# Mutating a minibinder against a Streptomyces nuclease-related domain-containing protein

Target sequence: MTAGASAAAKASIVGRGRLWQRALRAVGVTTPGMAKAQSNAARWQAGAEGERRTARLLTALVREGWHVLYDLAVGRQANVDALLVGPDGQVFTLDTKLWAARDEEGQPRVVHLEGGRLKHGDADRDRQVDTALWETGEVSKALGAPVTPLIVVHNAPVEGGGFHVRGVSVFPADRLLELLRHNASGRQDPREALRLAERAEVRLPPK

Starting binder: NRFTEEEEFEARRLLLRLGAIIYAAAVDEENGPEVIRETIEELRREKEETKSPAIRKFIQNMINFLERLL

A model of the two together, with the target as the first chain:
């Protein structure tokens, strides 16, 4: 075992399903409705660095009444890094990219739009847009609700502080909270938000 | 004890929040304890603002569970 807090975190990673069931027992889950809320948290694995950074940032939104579901299965072979439901009931998919900040010559390797395609420096990344659109379409079908696709970029600078490509919002990590708060500033509907989040948990279980 | 519809709504909301927080703490070994401590502080404030004894107990049980992870 490592030091106290670190040991608890490591035990959580190893025994995620058992930890979640212990959490449910500790809080006294007593109804079928409450039991349904349990499934997403049981399927964790050590995240890639970008996913860790994104999850840390999103904790601020969770405290503000946002629902965040991680690592959702979409179709047979894919998953969405995060699904977000705002307190106004708007739904977002969020794909995380951790892309190099500099090219081999040491110059900023800028994420930008060129000829209608997503680029990271000279590299074509438009497949990432295709993936985001496809995943968002599948989520929207599963929920019966509109879903907005987002790509957050860690490290690499993003031209203009963000842009859209074929309806997918691409933006740097340091603007994540600002953009989400702005995009979900409509009339509050916390019951609808919960309903959508629970529907997602049932229909899009984690892999 | 049985929950009213309003209490059930609050309990389910708190459960989804707990799941998201545990995920965030579990994937980030370095900052996981801080995520947990921050959440405990927020839950304590929320508990003080909550009138339902059943929901106050539910929140206290969440706090107790999170404290054991530290």
């Amino acid at each position: 075992m490592t030091a106290g807090a670190s040991a608890a975190a490591k035990a959580s990673i190893v025994g995620r399903g058992r930890l979640w069931q212990r959490a449910l027992r500790a809080v006294g889950v007593t109804t079928p409705g409450m039991a349904k809320a349990q499934s997403n948290a049981a399927r964790w694995q050590a995240g890639a660095e970008g996913e860790r950074r994104t999850a840390r940032l999103l904790t601020a939104l969770v405290r503000e009444g946002w629902h965040v579901l991680y690592d959702l299965a979409v179709g047979r072979q894919a998953n969405v890094d995060a699904l977000l439901v705002g307190p106004d009931g708007q739904v977002f998919t969020l794909d995380t990219k951790l892309w190099a900040a500099r090219d081999e010559e040491g110059q900023p390797r800028v994420v930008h739009l060129e000829g209608g395609r997503l680029k990271h420096g000279d590299a074509d990344r438009d497949r990432q847009v295709d993936t985001a659109l496809w995943e968002t379409g599948e989520v929207s079908k599963a929920l019966g609700a509109p879903v907005t696709p987002l790509i957050v970029v860690h490290n690499a600078p993003v031209e203009g502080g963000g842009f859209h490509v074929r309806g997918v919002s691409v933006f740097p990590a340091d603007r994540l909270l600002e953009l989400l708060r702005h995009n979900a500033s409509g009339r509050q509907d916390p019951r609808e938000a919960l309903r959508l989040a629970e529907r997602a948990e049932v229909r899009l279980p984690p892999k | 004890n049985r929950f009213t519809e309003e209490e059930e709504f609050e309990a389910r909301r708190l459960l989804l929040r707990l799941g998201a927080i545990i995920y965030a703490a579990a994937v980030d070994e370095e900052n996981g304890p801080e995520v947990i401590r921050e959440t405990i502080e927020e839950l304590r404030r929320e508990k003080e603002e909550t009138k339902s004894p059943a929901i106050r107990k539910f929140i206290q049980n969440m706090i107790n569970f999170l404290e054991r992870l530290l």

All structures and binding changes here are computed predictions, not laboratory measurements.

## Step 1: A24K+N61F

Is predicted binding better after A24K+N61F? No, it is far worse than for the starting binder, which remains the reference.

In the reference, A24 on the binder's first helix rests against target A55. Binder N61, on the third helix, touches target A26 and V27 and hydrogen-bonds to the backbone of that A26. A long, charged lysine may crowd the first site, and phenylalanine cannot form that hydrogen bond. The variant cannot be placed reliably, so both explanations are guesses.

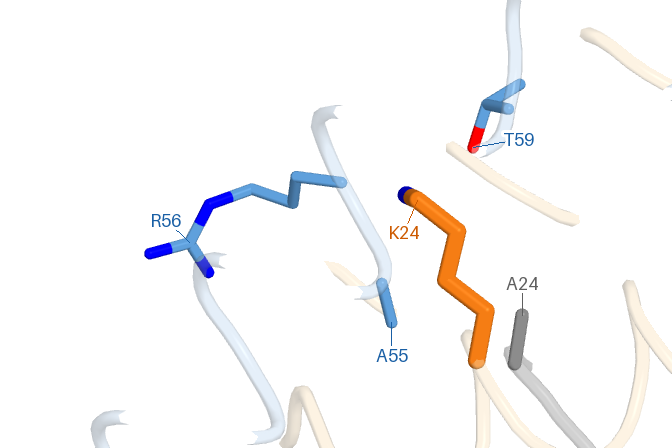
A24K beside target A55, R56 and T59, with the old side chain gray, the new one orange and target residues blue. Only one of the repeated predictions is pictured each time, with dashes for its possible hydrogen bonds; the text counts only contacts that most of the models share.

## Step 2: L15F+A20V+E38W

Will L15F+A20V+E38W let the binder engage the target more strongly? No, it is predicted to engage far less strongly, and the mutations are dropped.

Binder L15 originally meets target V29 and M34, binder A20 meets target V62, and binder E38 forms salt bridges with target R56 and R63. All three side chains grow, and tryptophan removes a charge suited to those arginines. With no trustworthy model of the complex, the cause stays open.

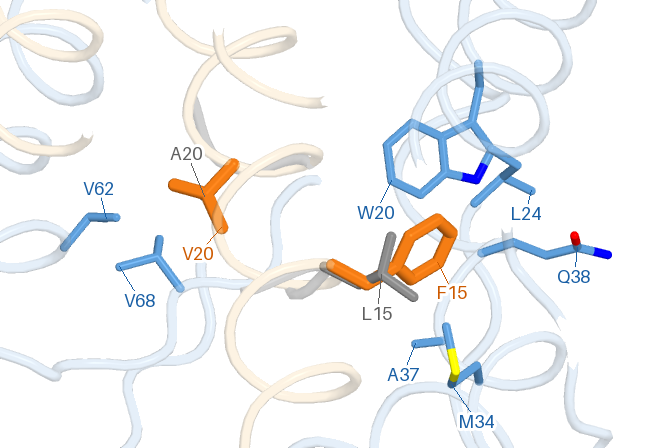
L15F and A20V, overlaid on the earlier design's pose, near target W20, L24, M34 and V62.

## Step 3: D28E

Is the D28E variant worse at binding the target than the reference? Yes, it is predicted to be worse, so D28 stays.

This binder loop residue only grazes target R52 and R56. The longer glutamate reaches R56 to form a salt bridge, and binder L15 gains contact with target W20. These contacts do not explain the loss: an added salt bridge is no guarantee of improvement.

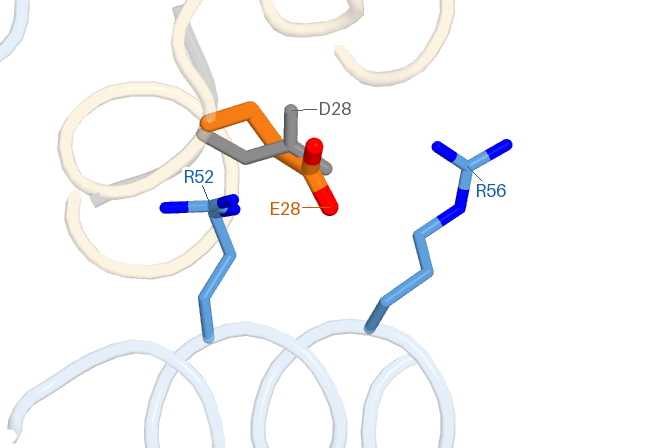
D28E beside target R52 and R56.

## Step 4: G19K+N31F

Does G19K+N31F enhance binding? Yes, it enhances predicted binding, and the variant becomes the reference.

Binder G19 hardly reaches target W20 and W44, whereas lysine extends to a salt bridge with target E201. On the binder's second helix, N31 only brushes target R56, while phenylalanine lies against it, as aromatic rings often do with arginine. The binder repositions, losing its E8 hydrogen bond to target T31 and its L16 contact with target L194. The new contacts plausibly outweigh these losses, though the mutations' shares cannot be separated.

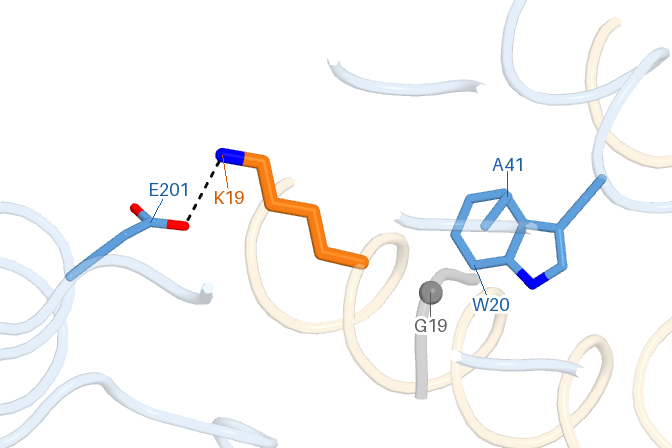
G19K with target W20, A41 and E201.

## Step 5: A20Y+A26W+F31W

Should A20Y+A26W+F31W be considered a gain-of-binding variant? No, it is predicted to lose binding and is discarded.

Binder Y20 expands from alanine's contact with target V62 to L58, T59, V68 and Y70, and hydrogen-bonds to the backbone of target A55. Binder W26 reaches target W44 where alanine had no steady partner, and binder W31 adds target T59 to R56. Yet the binder moves, and its Y23 and A24 leave target A55. The added bulk may disturb the first helix's seating.

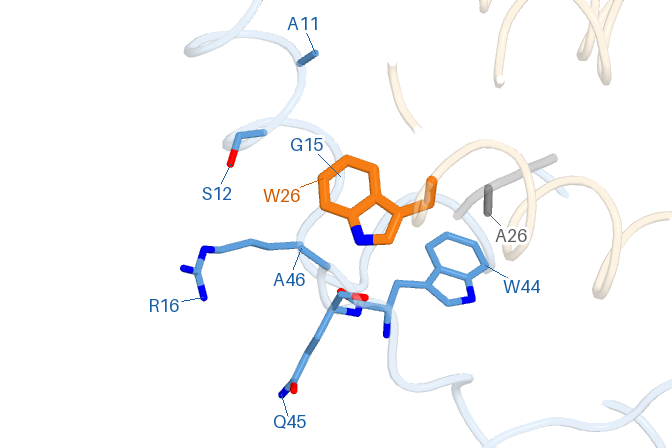
A26W near target R16, W44 and Q45.

## Step 6: Y23N+D28Q+F31W

Is binding expected to be better after Y23N+D28Q+F31W? No, it is far worse, and the reference stands.

Binder Y23 spans target W44, A55 and Y70; asparagine instead touches target A42 and hydrogen-bonds to the R43 backbone. Binder Q28 trades target R52 for A55, R56 and a hydrogen bond to T59, while binder W31 leaves target R56 for I13. Losing the tyrosine ring from an aromatic patch may drive this rearrangement, but it is not tested alone.

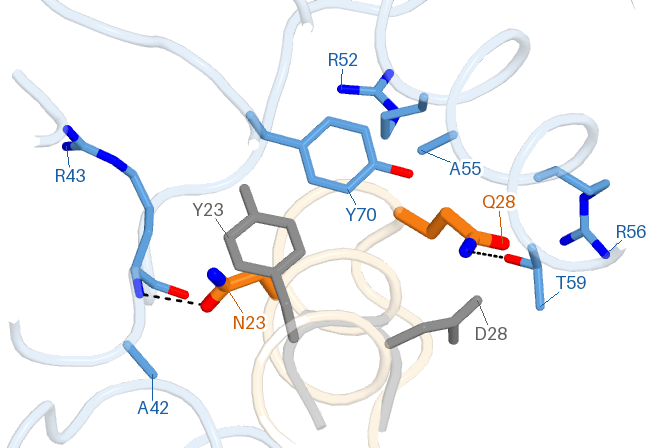
Y23N and D28Q among target A42, R43, R52, A55, R56, T59 and Y70.

## Step 7: R13T

Will R13T let the binder engage the target more strongly? Yes, the prediction is for stronger engagement, and T13 joins the reference.

At this first-helix position, arginine and threonine both just skim target H67 and L194. The binder settles differently, but the contacts do not account for the gain.

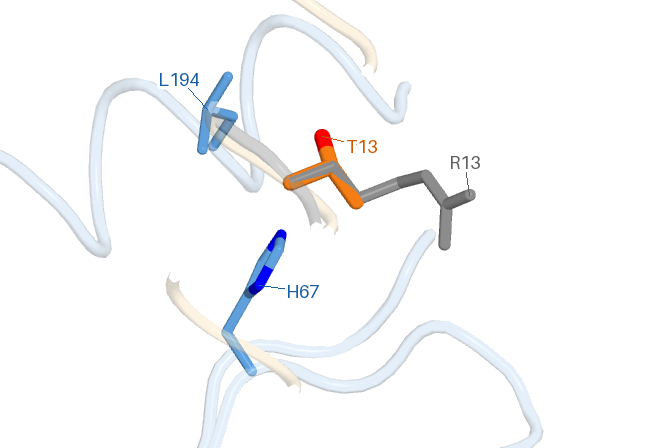
R13T near target H67 and L194, with the old binder overlaid on the new pose.

## Step 8: L16A+A24D+E42M

Is the L16A+A24D+E42M variant worse at binding than the reference? Yes, it is predicted to be far worse and is dropped.

In the reference, binder L16 lies against target H67 and E201, binder A24 against target A55, and binder E42 forms a salt bridge with target R63. The mutations remove bulk from the first site and charge from the last. As in step 1, position 24 becomes charged and no reliable complex emerges, hinting that charge of either sign is unwelcome there.

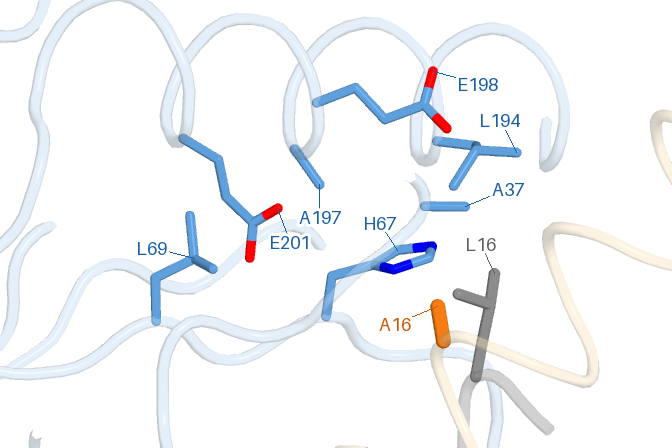
L16A near target H67, L69, L194 and E201.

## Step 9: F9V+L16A+E42H

Does F9V+L16A+E42H enhance binding? No, it reduces predicted binding, so the reference is kept.

At binder position 9, valine retains target R191 and L194 but loses P190. Binder A16 loses target E201 and scarcely reaches H67. Binder H42 replaces the salt bridge to target R63 with a hydrogen bond to its backbone. Smaller hydrophobic side chains and a lost charge pair could each contribute.

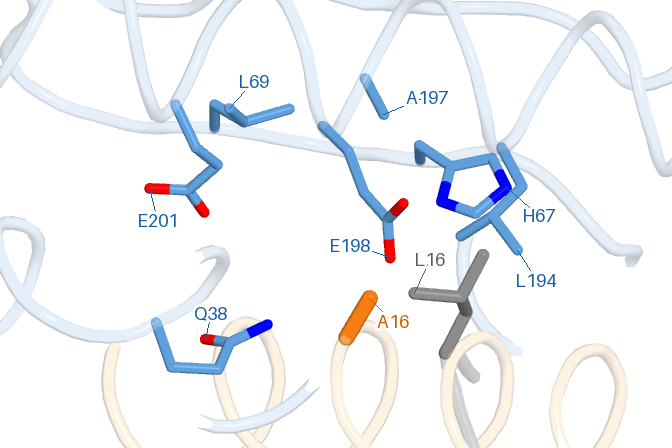
L16A near target Q38, H67, L194 and E201.

## Step 10: R68H

Should R68H be considered a gain-of-binding variant? No, it is predicted to be about neutral and is not adopted.

Near the end of the binder's third helix, neither side chain has a steady target partner, which probably explains the indifference even though the binder shifts.

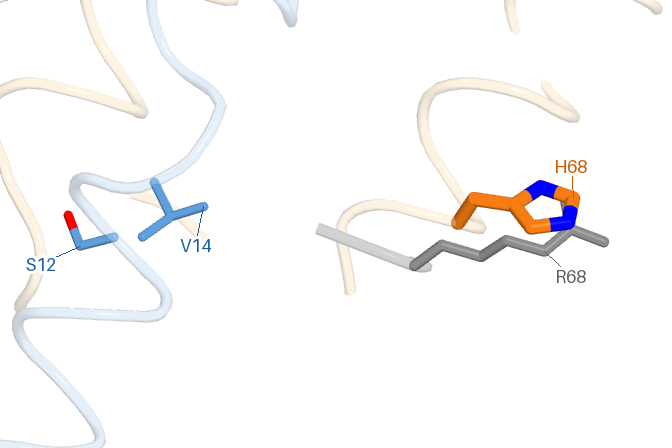
R68H with target S12 and V14.

## Step 11: V27N

Is predicted binding better after V27N? No, it is essentially unchanged, and the reference keeps its valine.

Binder V27 rests against target R52, while asparagine only brushes R52 and G47. As the binder adjusts, its D28 gains a salt bridge with target R56, perhaps offsetting the lost packing.

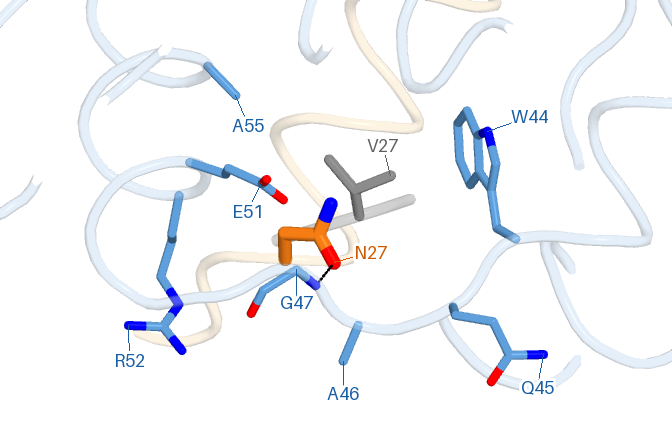
V27N near target W44, G47, R52 and A55.

## Step 12: A24V+V27N+G32A

Will A24V+V27N+G32A let the binder engage the target more strongly? Yes, it is predicted to, and all three mutations enter the reference.

Binder V24 keeps alanine's contact with target A55 and adds T59 and Y70. Binder N27 now hydrogen-bonds to target R16 in place of valine's contact with R52. Binder position 32 has no steady partner before or after, though alanine generally stabilizes helices better than glycine. In the new orientation, binder E8 regains its hydrogen bond to target T31, while binder A20 leaves target V62.

Since V27N alone is neutral, the gain appears to need at least one companion mutation. Valine filling space without adding charge is a plausible contributor.

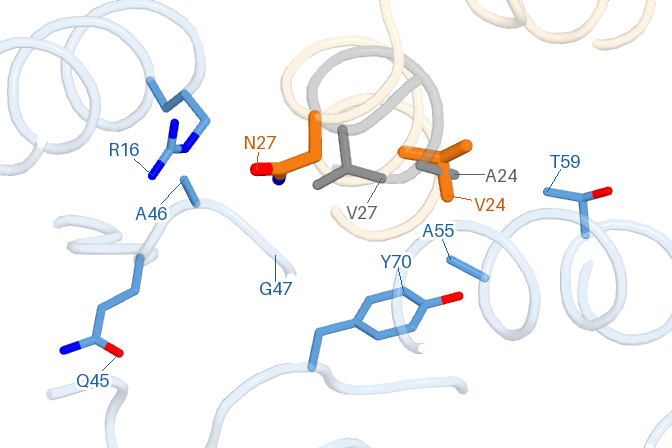
V27N and A24V with target R16, A55, T59 and Y70, the old binder overlaid on the new pose.

## Step 13: A26E+E42D+N61R

Is the A26E+E42D+N61R variant worse at binding than the reference? No, it is predicted to be roughly equivalent, and the reference stays.

Binder position 26 exchanges target R16 for L19, and binder N27 also loses R16. Binder D42 preserves the salt bridge with target R63. Binder R61 keeps contact with target V27 and adds a hydrogen bond to its backbone. These changes may cancel, or each may matter little.

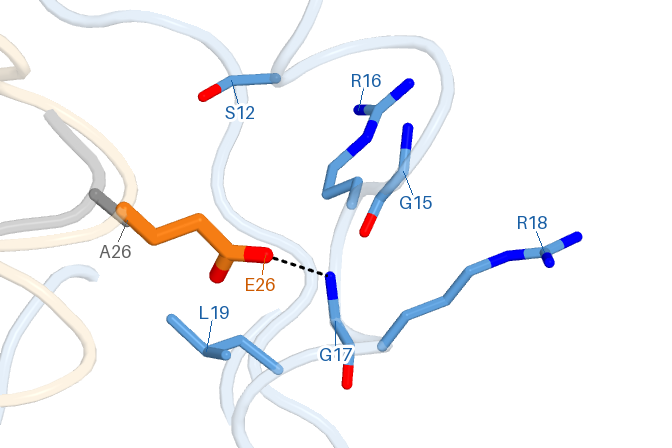
A26E near target R16, R18 and L19.

## Step 14: A26E+E38A

Does A26E+E38A enhance binding? No, predicted binding is about the same, and neither mutation is kept.

Binder E26 touches target V14 and L19 instead of R16, and binder N27 again loses its hydrogen bond to R16. Alanine at binder position 38 removes a salt bridge to target R63. Neither polar link seems essential here, perhaps because binder E42 still pairs with R63.

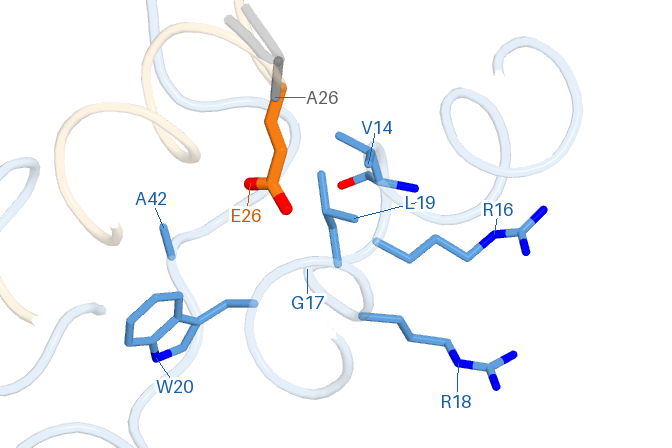
A26E near target V14, R16, L19 and W20.

## Step 15: N27M+F31D

Should N27M+F31D be considered a gain-of-binding variant? No, it loses predicted binding and is set aside.

Binder M27 leaves target R16 for W44, E51, R52 and A55. Binder D31 replaces the ring against target R56 with a salt bridge, and binder E34 gains one too, but binder D28 and E30 lose theirs. The arginine thus swaps acidic partners as the binder moves. Since steps 13 and 14 tolerate losing R16, the missing ring or the repositioning seems a likelier cause.

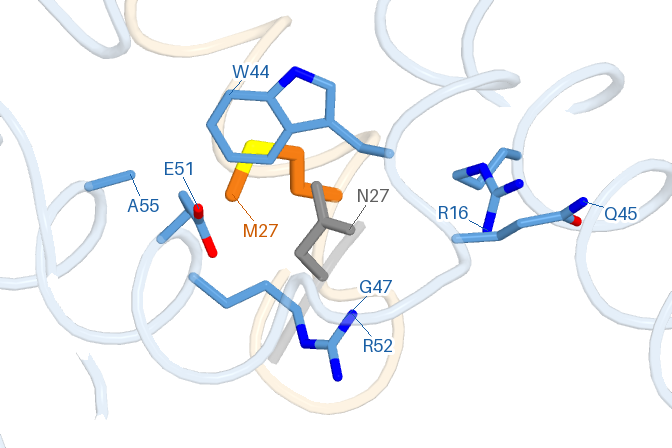
N27M among target R16, W44, E51, R52 and A55.

## Step 16: V35L+N61R

Is binding expected to be better after V35L+N61R? No, it is about the same, so the reference is unchanged.

Binder L35 meets target T59 just as valine does, and binder R61 again adds a hydrogen bond to the backbone of target V27. Both sites appear to accept a longer side chain without clear benefit.

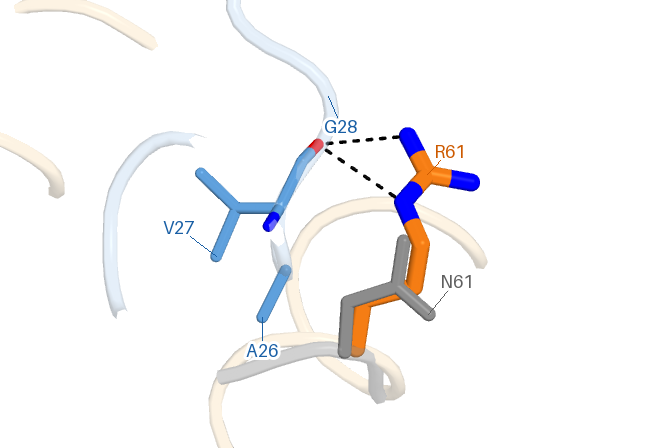
N61R beside target A26, V27 and G28.

## What the predictions favor

The best design comes from step 12 and carries R13T+G19K+A24V+V27N+F31W's alternative at position 31, phenylalanine, together with G32A; in full, R13T+G19K+A24V+V27N+N31F+G32A. Its interface is confidently modelled, and its predicted binding is far better than the starting binder's.

Final binder: NRFTEEEEFEARTLLLRLKAIIYVAANDEEFAPEVIRETIEELRREKEETKSPAIRKFIQNMINFLERLL

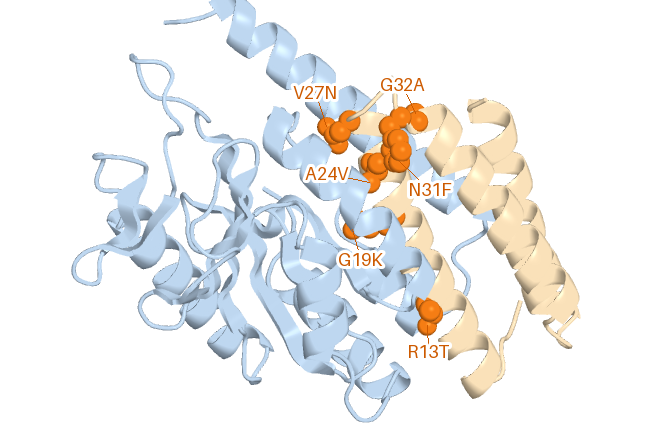
The final complex, with the target pale blue, the binder pale orange and side chains that differ from the start as orange spheres.

The binder's first helix carries most of the modelled interface. The predictions favor substantial hydrophobic side chains at binder F9, against target P190 and L194, and L16, against target H67. They favor an aromatic ring at binder position 23, beside target W44 and Y70, and a compact nonpolar residue at 24, against target A55, T59 and Y70. Binder K19 complements target E201, and threonine is preferred to arginine at binder position 13.

On the other helices, the predictions favor phenylalanine at binder position 31 against target R56 and an acid at 42 facing target R63. Binder F58, M62 and F65 cover the target's hydrophobic surface around A23 and V27, though they are never varied.

Variants fare worse with a charge at binder position 24, larger residues at 20, smaller ones at 9, 16 or 23, or tryptophan or aspartate at 31. These warnings all come from combined mutations, so they are tentative. Extra contacts alone do not ensure better predicted binding; the favored designs appear to fill gaps while keeping the first helix well seated.